# Side-chain swaps in a nanobody against a PqqA binding protein

The nanobody covered a largely helical patch on a PqqA binding protein from Gammaproteobacteria. The patch ran from a loop and the start of the helix that follows it, across a group of aliphatic and aromatic side chains, to acidic residues on neighboring helices.

Target sequence: MNDLLTHELGLNTLLVDAQRVPAFNPMFRLQWEKAQDSYVLLYPEGMIKLNPSAGEILARVDGRQSEADITDALQQAFPEAGSLAGDVHEFMEVACEQNWIRFI

Starting nanobody (VHH) sequence: QVQLVESGGGLVQAGGSLRLSCAASRYVSLFNTMAWFRRAPGKEREFVAAIIGFVRTTYYADSVKGRFTISRDHAKNTVSLQMNSLRPEDTAVYYCAIANEYGDYDDPDAYDYWGQGTRVTVSA

Predicted structure:
Amino acid sequence: MNDLLTHELGLNTLLVDAQRVPAFNPMFRLQWEKAQDSYVLLYPEGMIKLNPSAGEILARVDGRQSEADITDALQQAFPEAGSLAGDVHEFMEVACEQNWIRFI
Amino acid sequence: QVQLVESGGGLVQAGGSLRLSCAASRYVSLFNTMAWFRRAPGKEREFVAAIIGFVRTTYYADSVKGRFTISRDHAKNTVSLQMNSLRPEDTAVYYCAIANEYGDYDDPDAYDYWGQGTRVTVSA
């Protein structure tokens, strides 16, 4: 019972949530800022400078790829990171709480 | 709560090398910044190097750039600092630190968890 995930409720929630498809809320736009060498999230009152890992996740948010698809793409792009499913899930929760994204 | 344990410090002659290691007591999120800071006697803690997230972007203080290399082993939950071409002015206690996801890499106030440090002494 410890071969996959450690908790059946946790496993089921993670697998179900990973099929959700994130999309930016209309007030936010992701942009690469060459002068700052970082991704930023633009909104009417300002901008948010993003952690590079947050930027890489959000760069793959297109309203078409699921959380699982984004996780797979990131693991291919950053193979030394290993498994990213938990970290991407937690980030999606934070991004949704901040109203940057919604799930469709 | 994360506990950080540094190792690898010691006495070395100028021009020599040391490799520091820092083990975290539990999984560290791939979004967190892991970093090394140092404190020389009578001085404030100063930034040495940082490695950010799963993208592995690295930053170095000017005084160590080209001589030190930070690396992260996500599977082993560790961060390392390879220190080459050591100088007497590199003598300090070296601290491993972890920042919350969105902190500035070179600001010690951005870091939430700190190790107790490992002493490096570089003799002339």

Numbering is sequential along each chain and follows no antibody scheme. All structures and shifts in binding described here were computed, and none was checked by experiment.

At the start, the binder's CDR1 gathered around target Asp87, with Tyr27, Ser29 and the backbone of Leu30 hydrogen bonding to it and Phe31 lying alongside. CDR2 covered the target from Asn51 and Pro52 across to Phe78 and Glu80, while Tyr102 of CDR3 rested on target Asn51. Each step made one swap in the parent, meaning the best design up to that point, and was judged against it.

## Step 1: F54H

F54H, in CDR2, was predicted to be damaging. Binder Phe54 had nestled among target Ser53, Glu56, Ile57, Leu74, Phe78 and Leu84, with a backbone hydrogen bond to Ser53. The histidine could not be placed reliably, so its contacts remained unknown, but a smaller, more polar ring probably suited this mostly greasy site less well. Phe54 stayed.

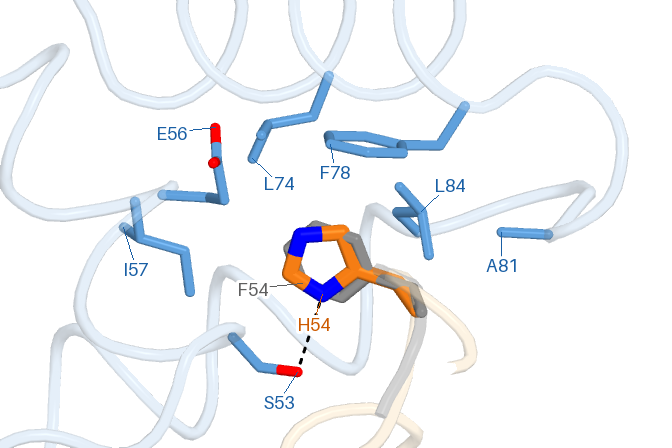
F54H, with the old side chain in gray, the new one in orange, and target residues including Ile57, Leu74, Phe78 and Leu84 in blue. Throughout, dashed lines are the polar contacts of just the one model drawn; only those that persist from model to model count as bonds in the text.

## Step 2: F31S

In CDR1, F31S was predicted to be tolerated, with no clear change. Binder Phe31 had lain against target Ser53, Ile57, Asp87 and Phe91, its backbone bonded to Asn51. Serine only grazed Asp87, and binder Tyr27 lost its hydrogen bond to that aspartate. The contacts did not explain why these losses cost so little. The parent was kept.

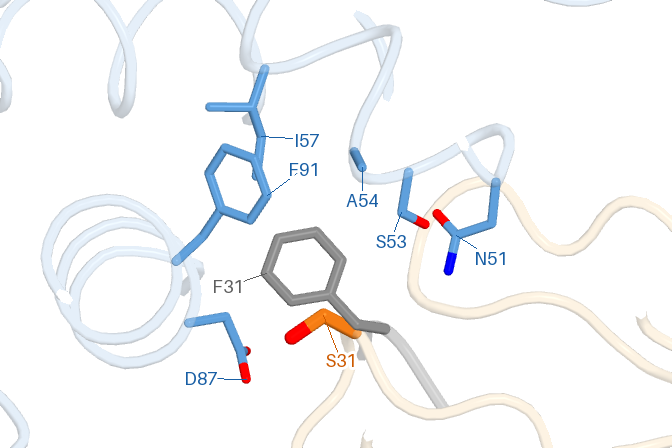
F31S beside target Asn51, Ser53, Ile57, Asp87 and Phe91.

## Step 3: L30Y

L30Y was predicted to be tolerated, ranking level with the parent. The leucine, in CDR1, had touched target Asp87 and bonded to it through the backbone. Tyrosine preserved that bond and leaned on target Ala81 and Leu84 instead. This nonpolar contact brought no evident benefit, and the swap was set aside.

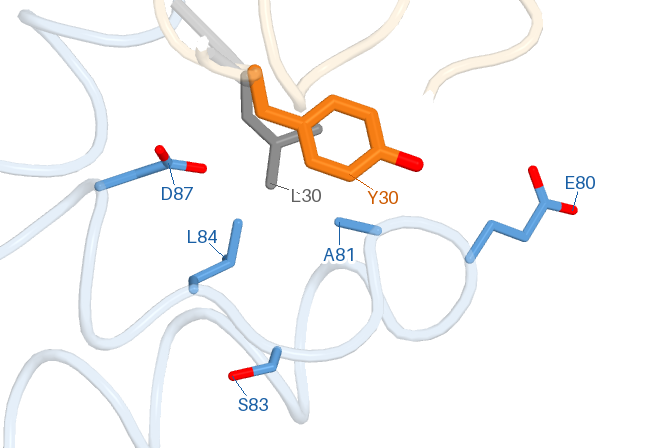
L30Y with target Ala81, Leu84 and Asp87.

## Step 4: F31Q

The prediction for F31Q was again a tolerated, neutral swap. Glutamine replaced the ring that had lain between target Ser53, Ile57, Asp87 and Phe91 with a flexible polar chain, but its position was too uncertain to support a structural explanation. The starting design remained the parent.

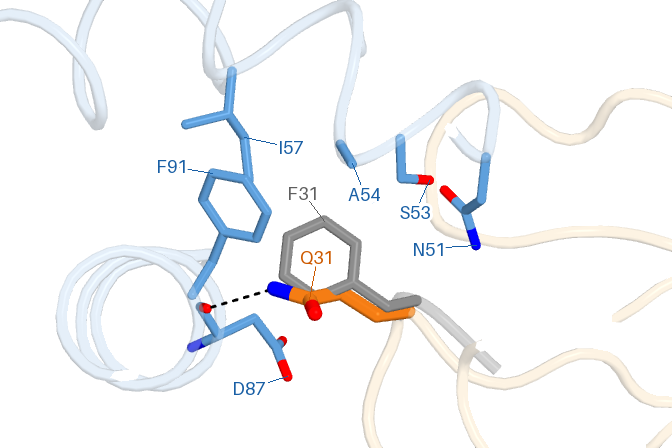
F31Q among target Ser53, Ile57, Asp87 and Phe91.

## Step 5: L30M

L30M was predicted to be tolerated without improving on the parent. Methionine retained the leucine's packing and backbone bond with target Asp87 and also reached Ala81 and Leu84. As with tyrosine, more hydrophobic contact from this position seemed to count for little, and the swap was not carried forward.

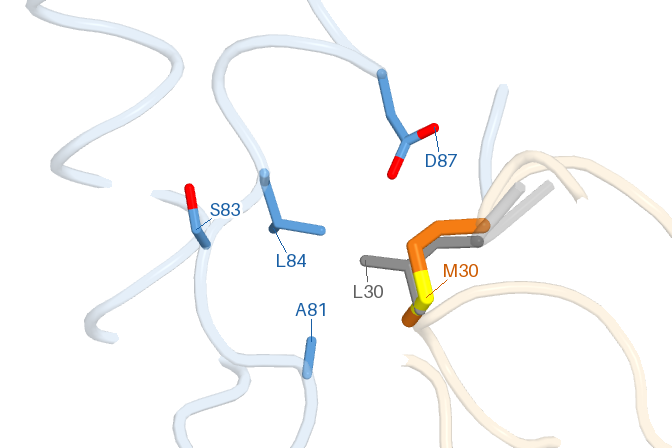
L30M near target Ala81, Ser83, Leu84 and Asp87.

## Step 6: F31V

F31V was predicted to be strongly advantageous. Valine kept the backbone bond to target Asn51 and the packing against Ser53, Asp87 and Phe91, while trading Ile57 for Ala54. Other loops adjusted too. Binder Val55 gained a backbone bond to target Ser53, and binder Glu101 paired its backbone with that of target Asn51 and met Phe91. In exchange, binder Val55 and Tyr102 left target Glu56 and Asn51, respectively.

A compact, beta-branched hydrophobe may have let the loops settle better than the bulky ring did, while supplying nonpolar packing that serine and glutamine could not. This variant became the parent.

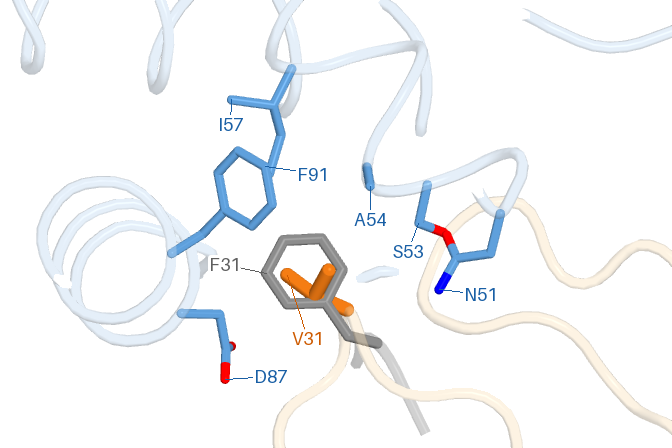
F31V with target Asn51, Ser53, Ala54, Asp87 and Phe91.

## Step 7: S29A

S29A, in CDR1, was predicted to be severely damaging. The serine had hydrogen bonded to target Asp87, whereas alanine merely brushed Asp87 and Glu90. Farther away, binder Val55 lost its packing against target Ser53, and binder Gly103 lost its backbone pairing with target Lys49. Such a large effect from removing one hydroxyl suggested that its bond to the carboxylate helped position the whole binder. Ser29 was retained.

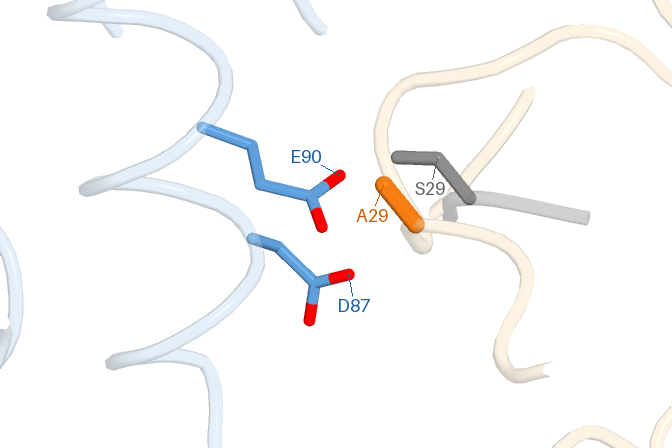
S29A facing target Asp87 and Glu90.

## Step 8: F54L

F54L was predicted to be damaging. Leucine held on to the backbone bond with target Ser53 and still touched Ser53, Phe78 and Leu84, but it fell short of Glu56, Ile57 and Leu74. Binder Leu30 also shifted from target Leu84 and Asp87 toward Ala81, losing its backbone bond, and new packing between binder Arg56 and target Glu80 did not compensate. Hydrophobicity alone was apparently insufficient without the reach of the phenyl ring, and the parent stood.

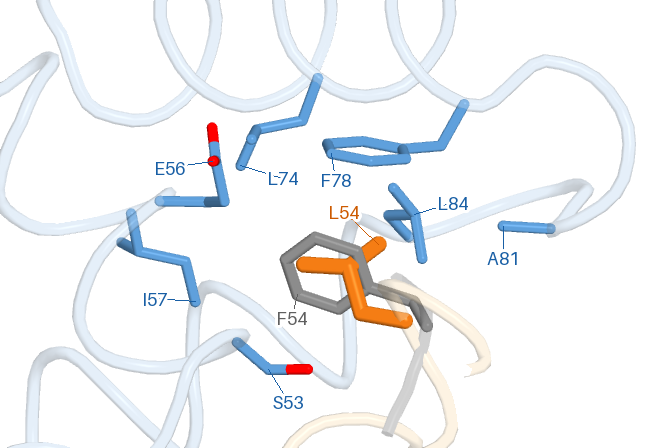
F54L amid target Ser53, Glu56, Ile57, Leu74, Phe78 and Leu84.

## Step 9: V55R

Next door in CDR2, V55R was also predicted to be damaging. Valine had fitted against target Pro52, Ser53 and Phe78, with a backbone bond to Ser53. Arginine kept only Phe78 of these and formed a salt bridge with target Glu56. Binder Glu101 picked up target Val94, but CDR1 loosened, with Leu30 losing its packing on target Leu84 and Asp87, and Val31 its contact with target Ala54. The charge pair probably could not repay the loss of close fit, and Val55 stayed.

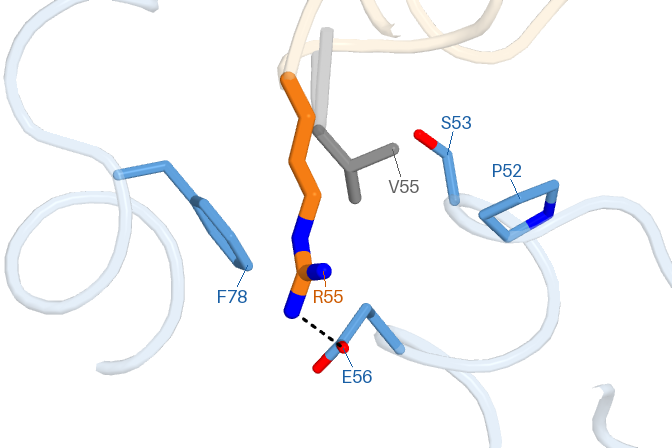
V55R alongside target Pro52, Ser53, Glu56 and Phe78.

## Step 10: E101P

E101P, in CDR3, was predicted to be advantageous. Proline made the same contacts as glutamate, a backbone-to-backbone bond with target Asn51 and packing against Phe91. The differences lay elsewhere: binder Thr33 gained a hydrogen bond to target Asn51, and binder Ile52 and Thr57 closed on target Ser53 and Pro52, respectively, although binder Phe54 lost its backbone bond to Ser53.

Proline restricts the backbone and may have held the loop in a suitable shape. Removing a negative charge near an acidic surface could also have helped. The swap joined F31V in the new parent.

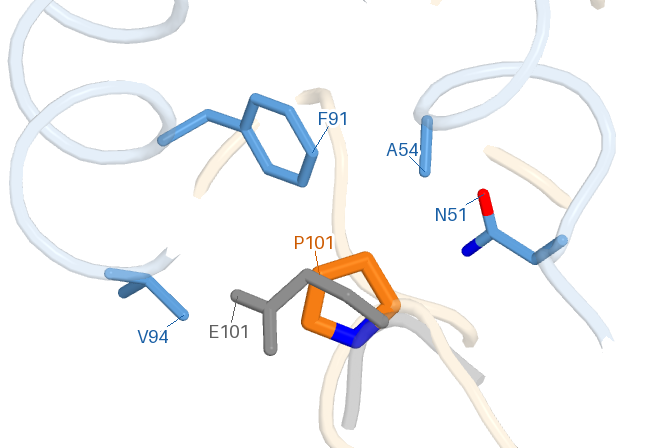
E101P with target Asn51, Ala54, Phe91 and Val94.

## Step 11: R56I

R56I was predicted to be tolerated, making little difference. The CDR2 arginine had lain against target Glu80 and formed a salt bridge with it. Isoleucine found no lasting contact, and binder Ile52 slipped off target Ser53. The bridge seemed to contribute little, as is common when water competes for both charges. The parent was unchanged.

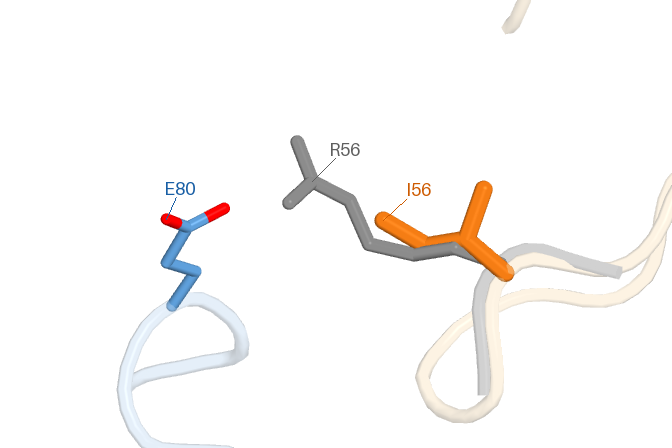
R56I near target Glu80.

## Step 12: L30K

Back in CDR1, L30K was predicted to be advantageous. Lysine preserved the leucine's packing against target Leu84 and Asp87 and its backbone bond to Asp87, then added hydrogen bonds to the target backbone at Ala81 and Ser83.

Its aliphatic stem could stand in for leucine while the amine reached carbonyls where a target helix gives way to a loop. That polar contact plausibly supplied what tyrosine and methionine had lacked, although they were tried in an earlier parent. L30K was carried forward with F31V/E101P.

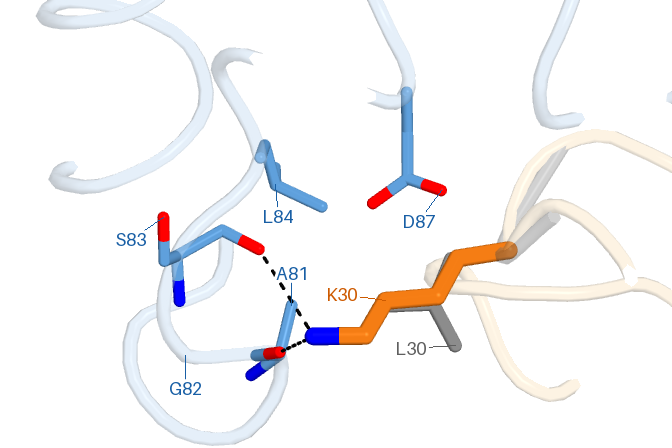
L30K beside target Ala81, Gly82, Ser83, Leu84 and Asp87.

## Step 13: V31L

V31L was predicted to be damaging. In this parent, binder Val31 touched target Ser53, Ala54, Ile57, Asp87 and Phe91. Leucine kept the backbone bond to target Asn51 and all of that packing except Ala54, which phenylalanine had also missed. The site seemed to prefer a short hydrophobe branching close to the backbone, and valine was retained.

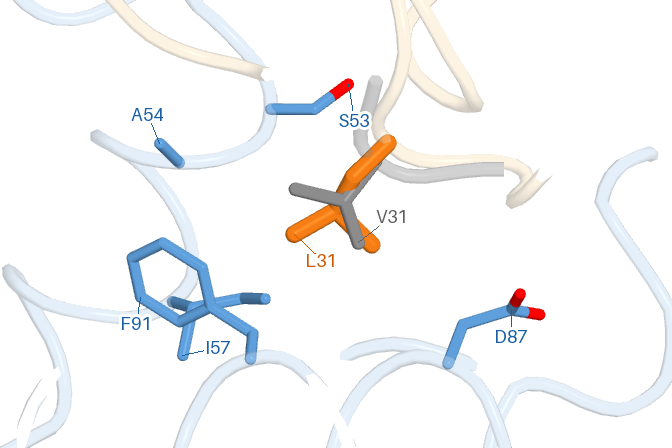
V31L among target Ser53, Ala54, Ile57, Asp87 and Phe91.

## Step 14: R56G

Removing the side chain altogether with R56G was predicted to be tolerated, with neither gain nor loss. The salt bridge to target Glu80 disappeared, and glycine made no persistent contact in its place. This supported the view that the bridge was dispensable, but the parent kept its arginine.

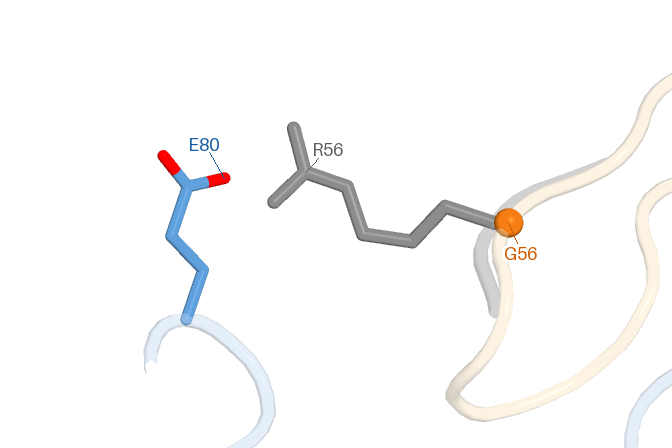
R56G with target Glu80.

## Step 15: Y59W

Y59W, in CDR2, was predicted to be tolerated and essentially neutral. Tyrosine had only skimmed target Pro52, and the larger indole made fuller contact with it. Aromatic rings often stack well on proline, but this contact may have been too peripheral to matter. The swap was not adopted.

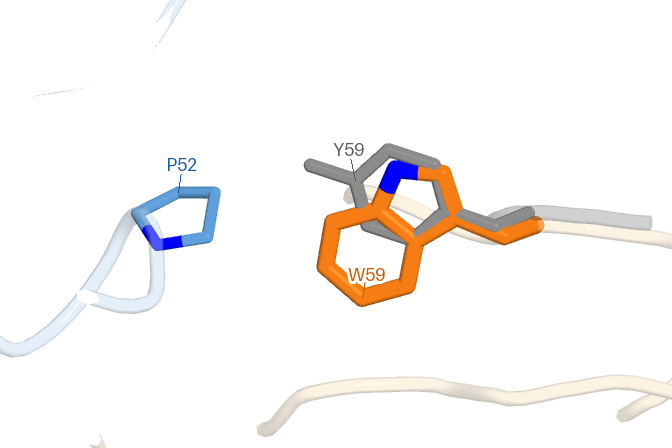
Y59W next to target Pro52.

## Step 16: T33V

The CDR1 swap T33V was predicted to be damaging. Threonine had hydrogen bonded to target Asn51, and valine simply rested against it. The two side chains are nearly the same shape, with a methyl in place of a hydroxyl, so the lost bond was the likeliest cause. Thr33 stayed.

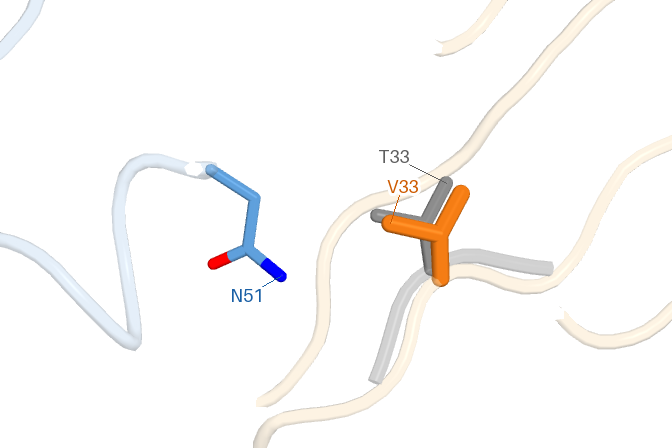
T33V facing target Asn51.

## Step 17: V31W

V31W was predicted to be damaging. Tryptophan kept the backbone bond to target Asn51 and the packing with Ile57, Asp87 and Phe91. It extended to Glu90 and Val94 and bonded to the backbone of Asp87, but gave up Ser53 and Ala54. Meanwhile, binder Ser29 switched its hydrogen bond from target Asp87 to Glu90. The bulky indole probably displaced CDR1 from its preferred seat, and the parent kept Val31.

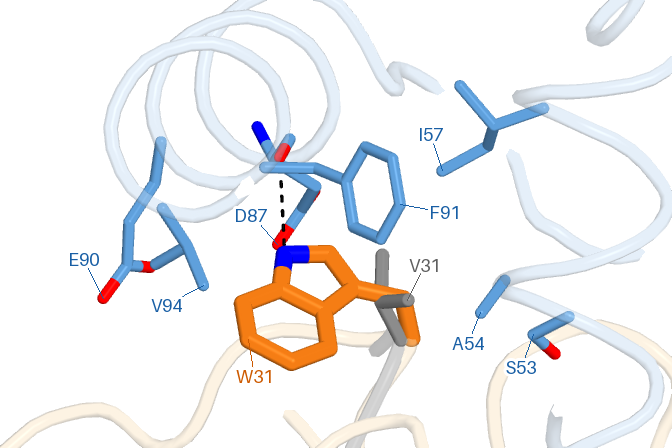
V31W with target Ser53, Ala54, Asp87, Glu90, Phe91 and Val94.

## Step 18: R56F

R56F was predicted to be tolerated, on a par with the parent. The ring gave up the salt bridge to target Glu80 and made only glancing contact with Glu80 and Ala81. With charged, aliphatic, aromatic and absent side chains all faring alike, binder position 56 appeared to bear little load. The parent stood.

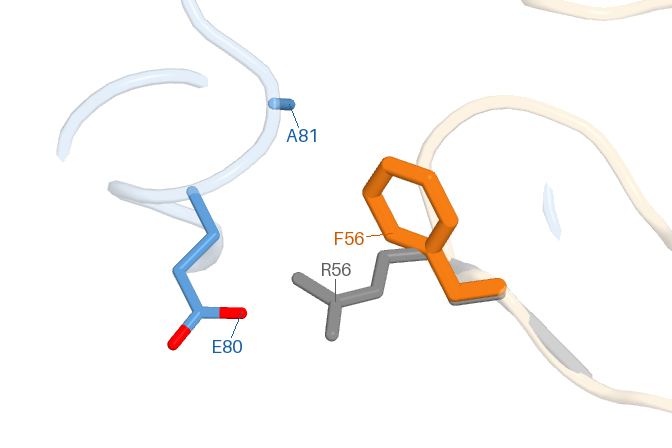
R56F near target Glu80 and Ala81.

## The resulting design: L30K/F31V/E101P

The best design carried L30K/F31V/E101P. It was predicted to bind far better than the start, and its interface was modelled with confidence.

Final sequence: QVQLVESGGGLVQAGGSLRLSCAASRYVSKVNTMAWFRRAPGKEREFVAAIIGFVRTTYYADSVKGRFTISRDHAKNTVSLQMNSLRPEDTAVYYCAIANPYGDYDDPDAYDYWGQGTRVTVSA

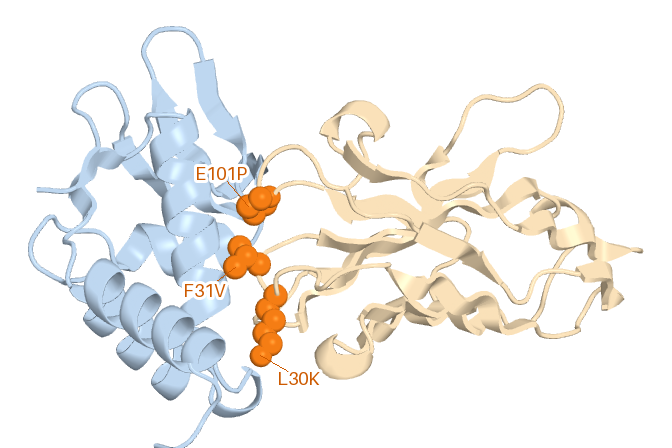
The whole final complex, with the target in pale blue, the binder in pale orange and the side chains changed by L30K/F31V/E101P as orange spheres.

## What this target wants from a binder

The predictions favored a binder anchored by hydrogen bonds around target Asp87 and Asn51. Asp87 engaged binder Tyr27, Ser29 and the backbone of Lys30, while Asn51 engaged binder Thr33 and the backbones of Val31 and Pro101. Small hydroxyl side chains were preferred to their nonpolar counterparts at binder position 33 and especially at 29. Lysine did best at 30, where it could reach the target's backbone.

For nonpolar packing, the predictions favored matching size to site: a compact valine at binder position 31, a full phenyl ring at 54 against target Ile57, Leu74, Phe78 and Leu84, and valine over arginine at 55. In CDR3 they preferred proline to glutamate at 101. Beyond it, binder Tyr102 lay against target Ile48, Leu50 and Trp100, and binder Gly103 and Asp104 held target Lys49 by backbone pairing and a salt bridge, though these were never varied. Binder position 56 accepted every side chain tried, and 59 accepted a larger ring.

The predictions argued against removing the hydroxyls at binder positions 29 and 33, shrinking Phe54, enlarging Val31, or trading the close fit of Val55 for a salt bridge.